A nanobody against an Enterococcus rotai DUF4440 protein

The starting design is a 116-residue nanobody that lies across a sheet of strands in its target, a DUF4440 domain-containing protein from Enterococcus rotai. Every structure and binding outcome here comes from computation, with nothing measured.

Target sequence: MIKQELVTLELKIQQEDVRSDKKQLAQLVHDNYLEFGRSGKVWKKADLLVSDQKIPQLHIQSSEFSVQKVGERSYLVSYLTTEKETGKQTNRCSLWVKEENAWQLLFHEGNDFIEEDKS

Starting design: QVQLVESGGGLVQPGGRLRLSCAASGFNFDQIMFQWYRQSPGTERELVAAIFFQGQYTDYGDSVKGRFTISRDNAKTTVYLEMNSLKPEDTATYYCSAVNPASFYWGRGTQVTVSS

A model of the two together, with the target as the first chain:
């Protein structure tokens, strides 16, 4: 099922070994990748691949996945992450597209501009 | 208060051309995905084309790839569908759609009829 496949891919790209491997990351990320930051900054594929900064380890639990078809080969994946150490929750959204025989991440938004109170 | 208004539909002969427009208002246009869908009576609504965020990526249904082109004009807040080499099978009501991560928005549709 496409939902299970895309959820698996979303979880894979969160893994430290994938995020630290520029070759693996380059294969999973579309050349036209965009990421929206809190301040309206737009991050691109080159920003992920040419940085010499160590990529942070993600200690998160992902849940509440929802998958919506938005193009012939394009799906929007929405979900919630909870940081294991703090309990902080973030709403996340990704756009996956299938180019030929491979899914690639085209868009991600994971900042807190819809930040929930932790009461 | 978002609005999508389609125009440009009509009657055209097979092999002909048509350009659809979708005027969008009430959106942050740079951060919205747009699609064209179509529907014939008795069928499910079919994705025709999608254009993403800043126009750098487009996606087409297999039946229209190579014949139709989606584009966007941020200055006019308008999305276009250029339709070439039209076939009777392209006869349908065409709908413009806008997506932000949480919501789909739909226009009222414009009729395209391809007939001799």
């Amino acid at each position: 099922m496409i939902k299970q496949e895309l959820v698996t891919l979303e979880l894979k790209i969160q893994q430290e070994d994938v995020r630290s491997d520029k070759k693996q990351l380059a294969q999973l990320v579309h050349d036209n990748y965009l990421e929206f930051g809190r301040s309206g900054k737009v991050w691109k594929k080159a920003d992920l691949l040419v940085s010499d900064q160590k990529i942070p380890q993600l200690h998160i639990q992902s849940s509440e996945f929802s998958v919506q078809k938005v193009g012939e080969r394009s799906y929007l994946v929405s979900y919630l992450t909870t940081e294991k150490e703090t309990g902080k929750q973030t709403n996340r959204c990704s756009l996956w597209v299938k180019e030929e025989n491979a899914w690639q991440l085209l868009f991600h938004e994971g900042n807190d501009f819809i930040e929930e109170d932790k009461s | 208060q978002v609005q999508l208004v389609e125009s440009g539909g009509g009657l055209v002969q097979p092999g002909g051309r048509l350009r659809l427009s979708c005027a969008a208002s009430g959106f942050n246009f740079d951060q919205i995905m747009f699609q064209w869908y179509r529907q014939s009576p008795g069928t499910e609504r079919e994705l025709v084309a999608a254009i993403f965020f800043q126009g750098q990526y487009t996606d087409y249904g297999d039946s229209v790839k190579g014949r139709f082109t989606i584009s966007r004009d941020n200055a006019k807040t308008t999305v276009y569908l250029e339709m070439n080499s039209l076939k009777p099978e392209d006869t349908a009501t065409y709908y413009c759609s806008a997506v932000n991560p949480a919501s789909f928005y739909w226009g009222r549709g414009t009729q395209v009829t391809v007939s001799s």

Numbering runs sequentially along each chain, without an antibody scheme. In CDR2, the binder's F52 rests on target S74, L95 and L106, F53 meets target F107, and Y57 lies against target H30, V97 and L106 while hydrogen bonding to E99. Binder D59 hydrogen bonds to the target's E72–S74 stretch, and framework D62 forms a salt bridge with target R73. From CDR1 and CDR3, M33, Q35 and F104 gather around target V70. This is our initial working design, and replacements are always in the binder.

Consider N28T/F53S/P101G. Its predicted affinity is far below the working design's, and it has no reliable pose. N28 has no steady partner, but serine removes the ring touching target F107, and glycine replaces the rigid proline beside target C93. Lost nonpolar surface and a floppier CDR3 could both contribute.

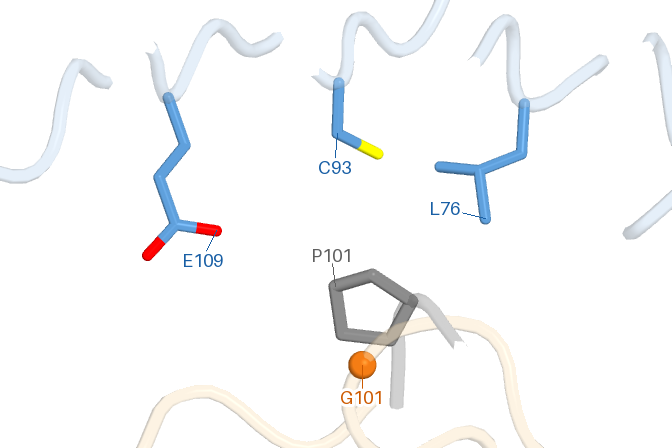
P101G near target L76, C93 and E109, with the variant laid onto the earlier pose; in the close-ups, old side chains are gray, new ones orange and target residues blue. Each close-up shows one of several predicted models, with close polar atoms joined by dashes; only those that persist from model to model count as bonds in the text.

Against the working design, Q35W/F53Y/F104I likely loses heavily on binding. The model cannot place it convincingly. Tryptophan puts bulk where Q35 hydrogen bonds to the target's V70 backbone, tyrosine adds a hydroxyl near target F107, and isoleucine replaces the ring against target Q68 and V70. Their effects cannot be separated.

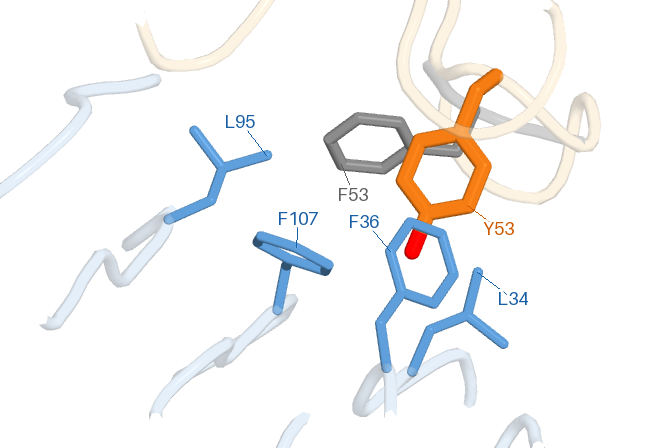
F53Y near target L34, F36, L95 and F107, with the variant laid onto the earlier pose.

If we introduce A50T/Q56T/P101I, we expect much looser binding. Originally, A50 grazes target V70 and G71, Q56 makes a backbone hydrogen bond to target N32, and P101 touches target C93. All become beta-branched, which might crowd the interface or reshape the loops, though the pose is too uncertain to tell.

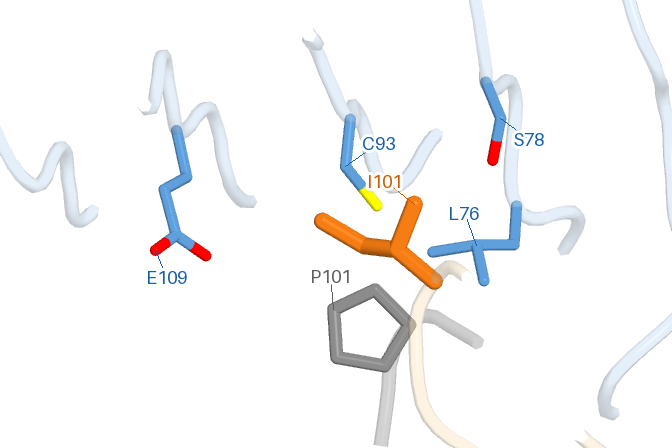
P101I near target L76, S78, C93 and E109.

For variant Q35L/F52V/F104D, computed affinity is much lower than the working design's. No dependable pose emerges. Leucine cannot make Q35's side-chain hydrogen bond, valine covers less of target L95 and L106 than F52 does, and aspartate brings charge beside the greasy target V70.

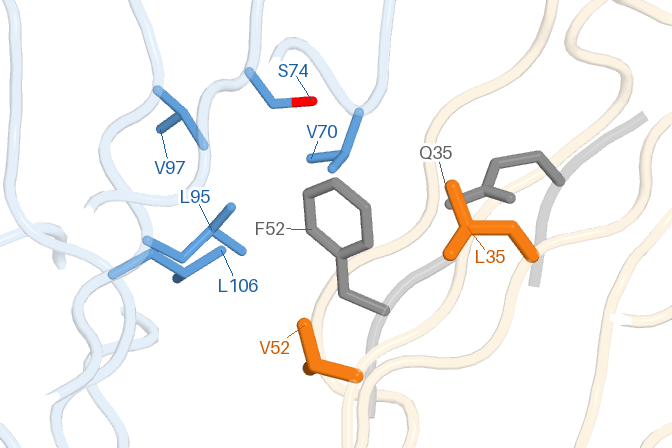
F52V and Q35L near target V70, S74, L95, V97 and L106.

Against the target, the F52Y/Q56Y/D59M form is predicted to perform far worse than the working design. Its placement is unresolved. Methionine cannot reproduce D59's hydrogen bonds to target E72, R73 and S74, a plausible cost. Position 52 also acquires a hydroxyl in largely nonpolar surroundings, and position 56 a bulky ring beside target N32.

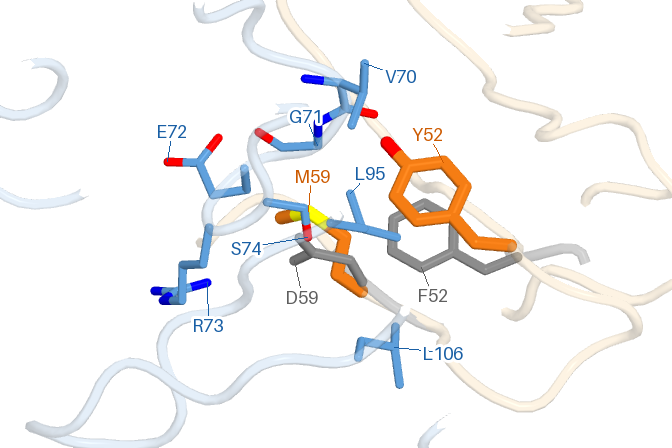
F52Y and D59M near target V70, G71, E72, R73, S74, L95 and L106, with the variant laid onto the earlier pose.

Following Q35V, the target is expected to be bound less well than by the working design. This replacement comes alone, so the loss belongs to it. The hydrogen bond to the target's V70 backbone disappears, valine only brushes that residue, and binder F52 loses contact with target S74. The starting design stays in place.

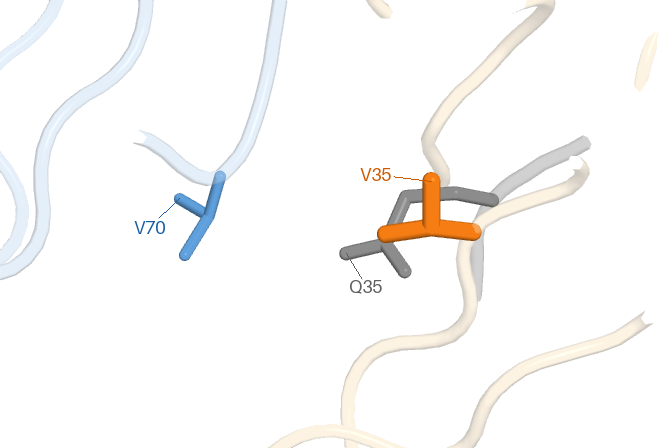
Q35V beside target V70.

Consider M33F/Q35V/P101R. Relative to the working design, predicted affinity rises. Position 33 keeps target V70 and trades L95 for L76, while R101 exchanges proline's contact with target C93 for a salt bridge to target E109. Binder F52 also gains target V70. V35 still only grazes it and was unfavorable alone, so the benefit presumably comes from the new ring, the charge pair or the combination. All three replacements enter the working design.

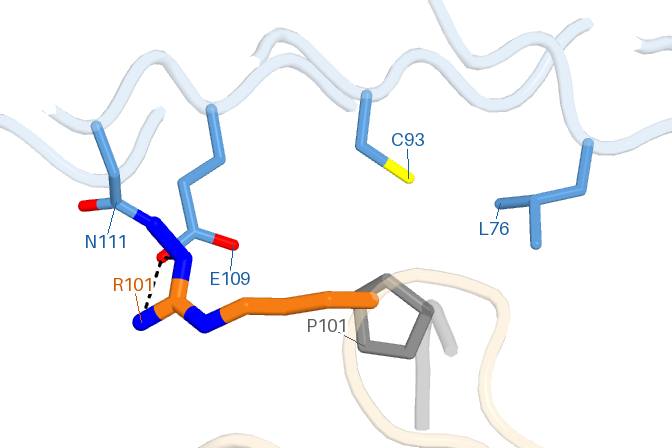
P101R near target L76, C93, E109 and N111.

Against this working design, D30G/V35Y/F52R likely loses by a wide margin. There is no trustworthy pose. D30 and V35 make only glancing contacts, although tyrosine may need more room than valine leaves. Arginine replaces the ring seated among target V70, L95 and L106, where a charge would probably be costly to bury.

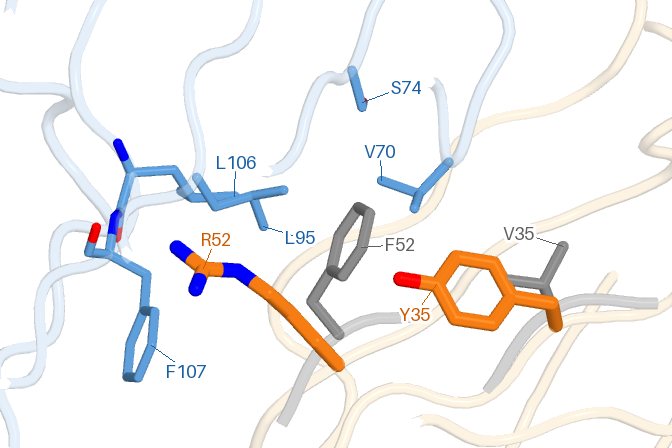
F52R and V35Y near target V70, S74, L95, L106 and F107, with the variant laid onto the earlier pose.

If we introduce F52W/Y57K/F104S, the prediction is much weaker binding. Tryptophan may overfill F52's site, lysine lacks the flat ring that Y57 lays against target H30, V97 and L106, and serine gives up F104's coverage of target V70. Lysine could in principle pair with target E99, but the model finds no settled arrangement.

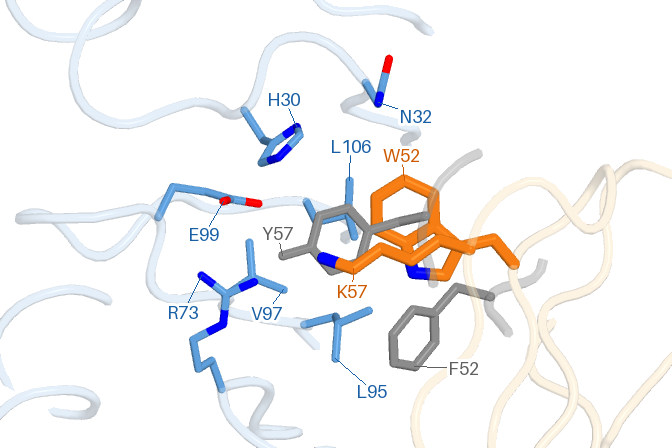
F52W and Y57K near target H30, N32, R73, L95, V97, E99 and L106.

For variant Q56N, computed affinity is higher than the working design's. The shorter amide keeps its backbone hydrogen bond to target N32 and its contact with target L34, while adding a hydrogen bond to N32's backbone and a contact with target L106. Binder F33 and F53 both gain target L95, suggesting that removing a methylene lets the neighborhood settle more snugly. Q56N is carried forward.

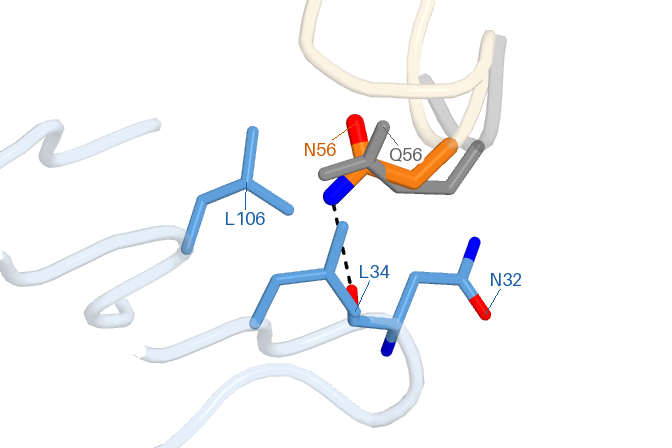
Q56N near target N32, L34 and L106.

Against the target, the V35R/F53V/A102L form is modelled as performing far worse than the working design. F53 spans target F36, L95 and F107, whereas valine merely skims L34. R35 only brushes target K69 and V70, and L102 loses alanine's light contacts. Binder F52 also slips off target V70 and S74, so the hydrophobic center appears to loosen despite some new contacts elsewhere.

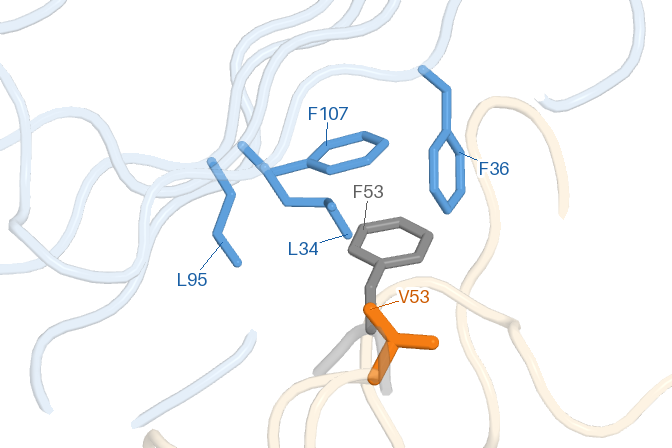
F53V near target L34, F36, L95 and F107.

Following N28D/I32T/Q54P, the target is predicted to be bound better than by the working design. Positions 28 and 32 have no steady target contact before or after. Q54 touches only target L34, while proline also reaches L106 and F107 and may stiffen CDR2. Binder F33 gains target F107, F53 gains L34, and Y60 makes a backbone hydrogen bond to target R73. In exchange, F33 leaves V70, F53 leaves L95, and N56 loses its backbone bond to N32. Proline offers the most visible explanation, but it is not isolated, and all three replacements are kept.

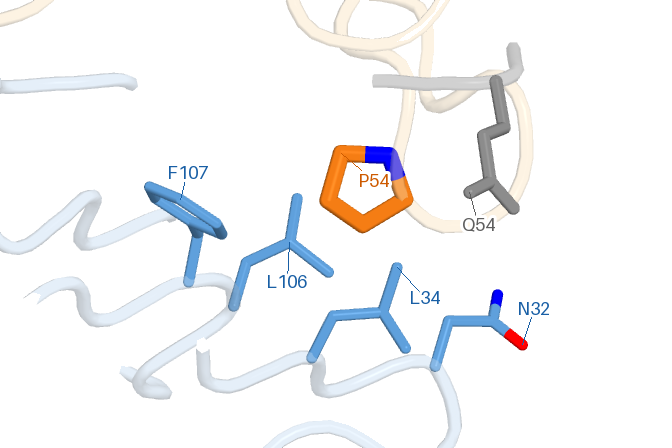
Q54P near target N32, L34, L106 and F107, with the old binder laid onto the new pose.

Consider F33G/F53L/Y57F. Predicted affinity falls far below the working design's. Glycine abandons target L95 and F107, and L53 retains F36 but loses L34 and F107. F57, lacking a hydroxyl, loses the hydrogen bond to target E99 and shifts from H30 toward R73 and S74. A new hydrogen bond from binder R101 to target N111 evidently does not compensate.

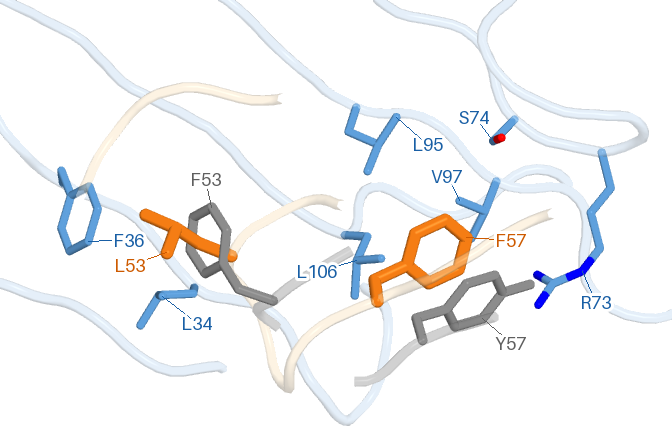
Y57F and F53L near target L34, F36, R73, S74, L95, V97 and L106.

Against the working design, F52Y/G55N/Y57R likely suffers a large loss in binding. Its pose is unreliable. The hydroxyl returns to F52's mostly nonpolar site, asparagine restricts a glycine that skims target N32, and arginine replaces the Y57 ring. As with lysine, a positive charge near target E99 does not rescue the combination.

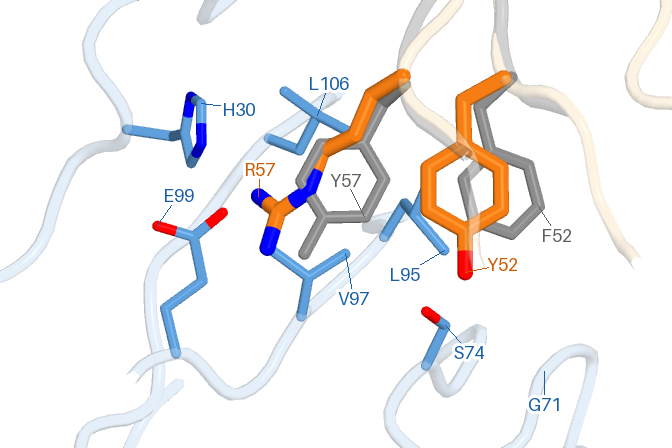
Y57R and F52Y near target H30, G71, S74, L95, V97, E99 and L106, with the variant laid onto the earlier pose.

If we introduce F53I/P54G/F104L, we expect markedly looser binding. Isoleucine keeps F53's partners, target L34, F36 and F107. Glycine, however, loses all of proline's contacts, and L104 leaves target V70 and only grazes Q68. Binder Y57 also loses its bond to target E99. These losses seem to outweigh new hydrogen bonds from binder Y37 to target Q68 and K69.

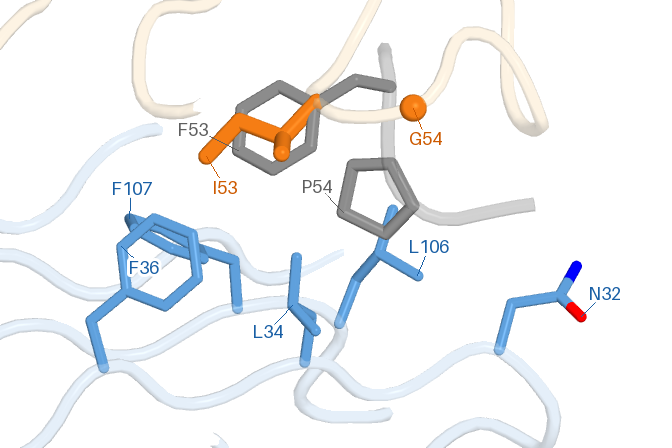
F53I and P54G near target N32, L34, F36, L106 and F107.

For variant Q31Y/F53Y/P54I, computed affinity is far lower than the working design's. Y31 touches target F36 as glutamine does, but Y53 keeps only target F107 and I54 only L34. Binder F33 moves from target L95 and F107 back to V70, and Y60 loses its bond to R73. Added bulk apparently does not preserve the fit.

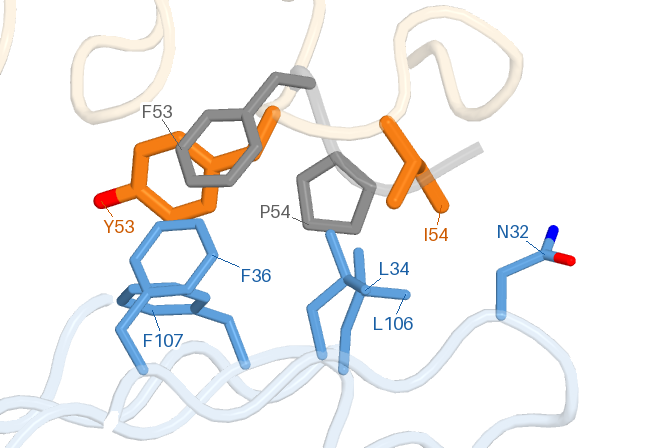
F53Y and P54I near target N32, L34, F36, L106 and F107.

The best design overall carries N28D/I32T/M33F/Q35V/Q54P/Q56N/P101R. It is predicted to bind far better than the start, with a confidently modelled interface.

Final design: QVQLVESGGGLVQPGGRLRLSCAASGFDFDQTFFVWYRQSPGTERELVAAIFFPGNYTDYGDSVKGRFTISRDNAKTTVYLEMNSLKPEDTATYYCSAVNRASFYWGRGTQVTVSS

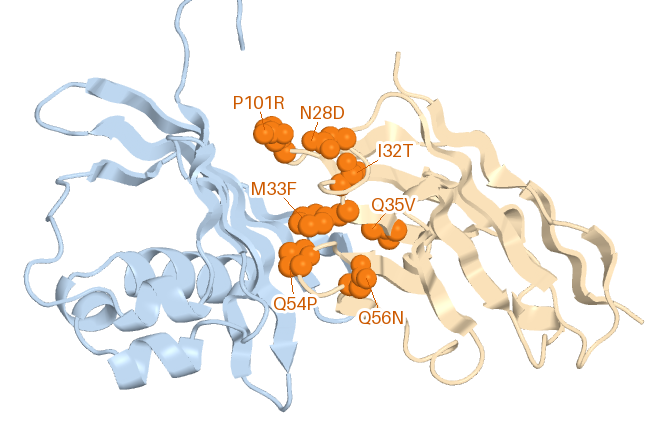
The whole final complex, with the target pale blue, the binder pale orange and side chains that differ from the start as orange spheres.

For this target, the predictions favor closely fitted nonpolar coverage of its L34, F36, V70, L95, L106 and F107. The binder supplies phenylalanines at 33, 52, 53 and 104, a compact proline at 54 and a short amide at 56. Around that center, the favored polar partners are binder Y57 for target E99, D59 for the E72–S74 stretch, D62 for R73 and R101 for E109.

The predictions argue against shrinking those rings, adding hydroxyls or charge at 52, disturbing F53, Y57 or P54, and putting bulky residues at 35. Valine at 35 is retained, but it lowers predicted affinity on its own in the starting design. Most of these warnings come from grouped replacements, so they are firmer for the combinations than for any single residue.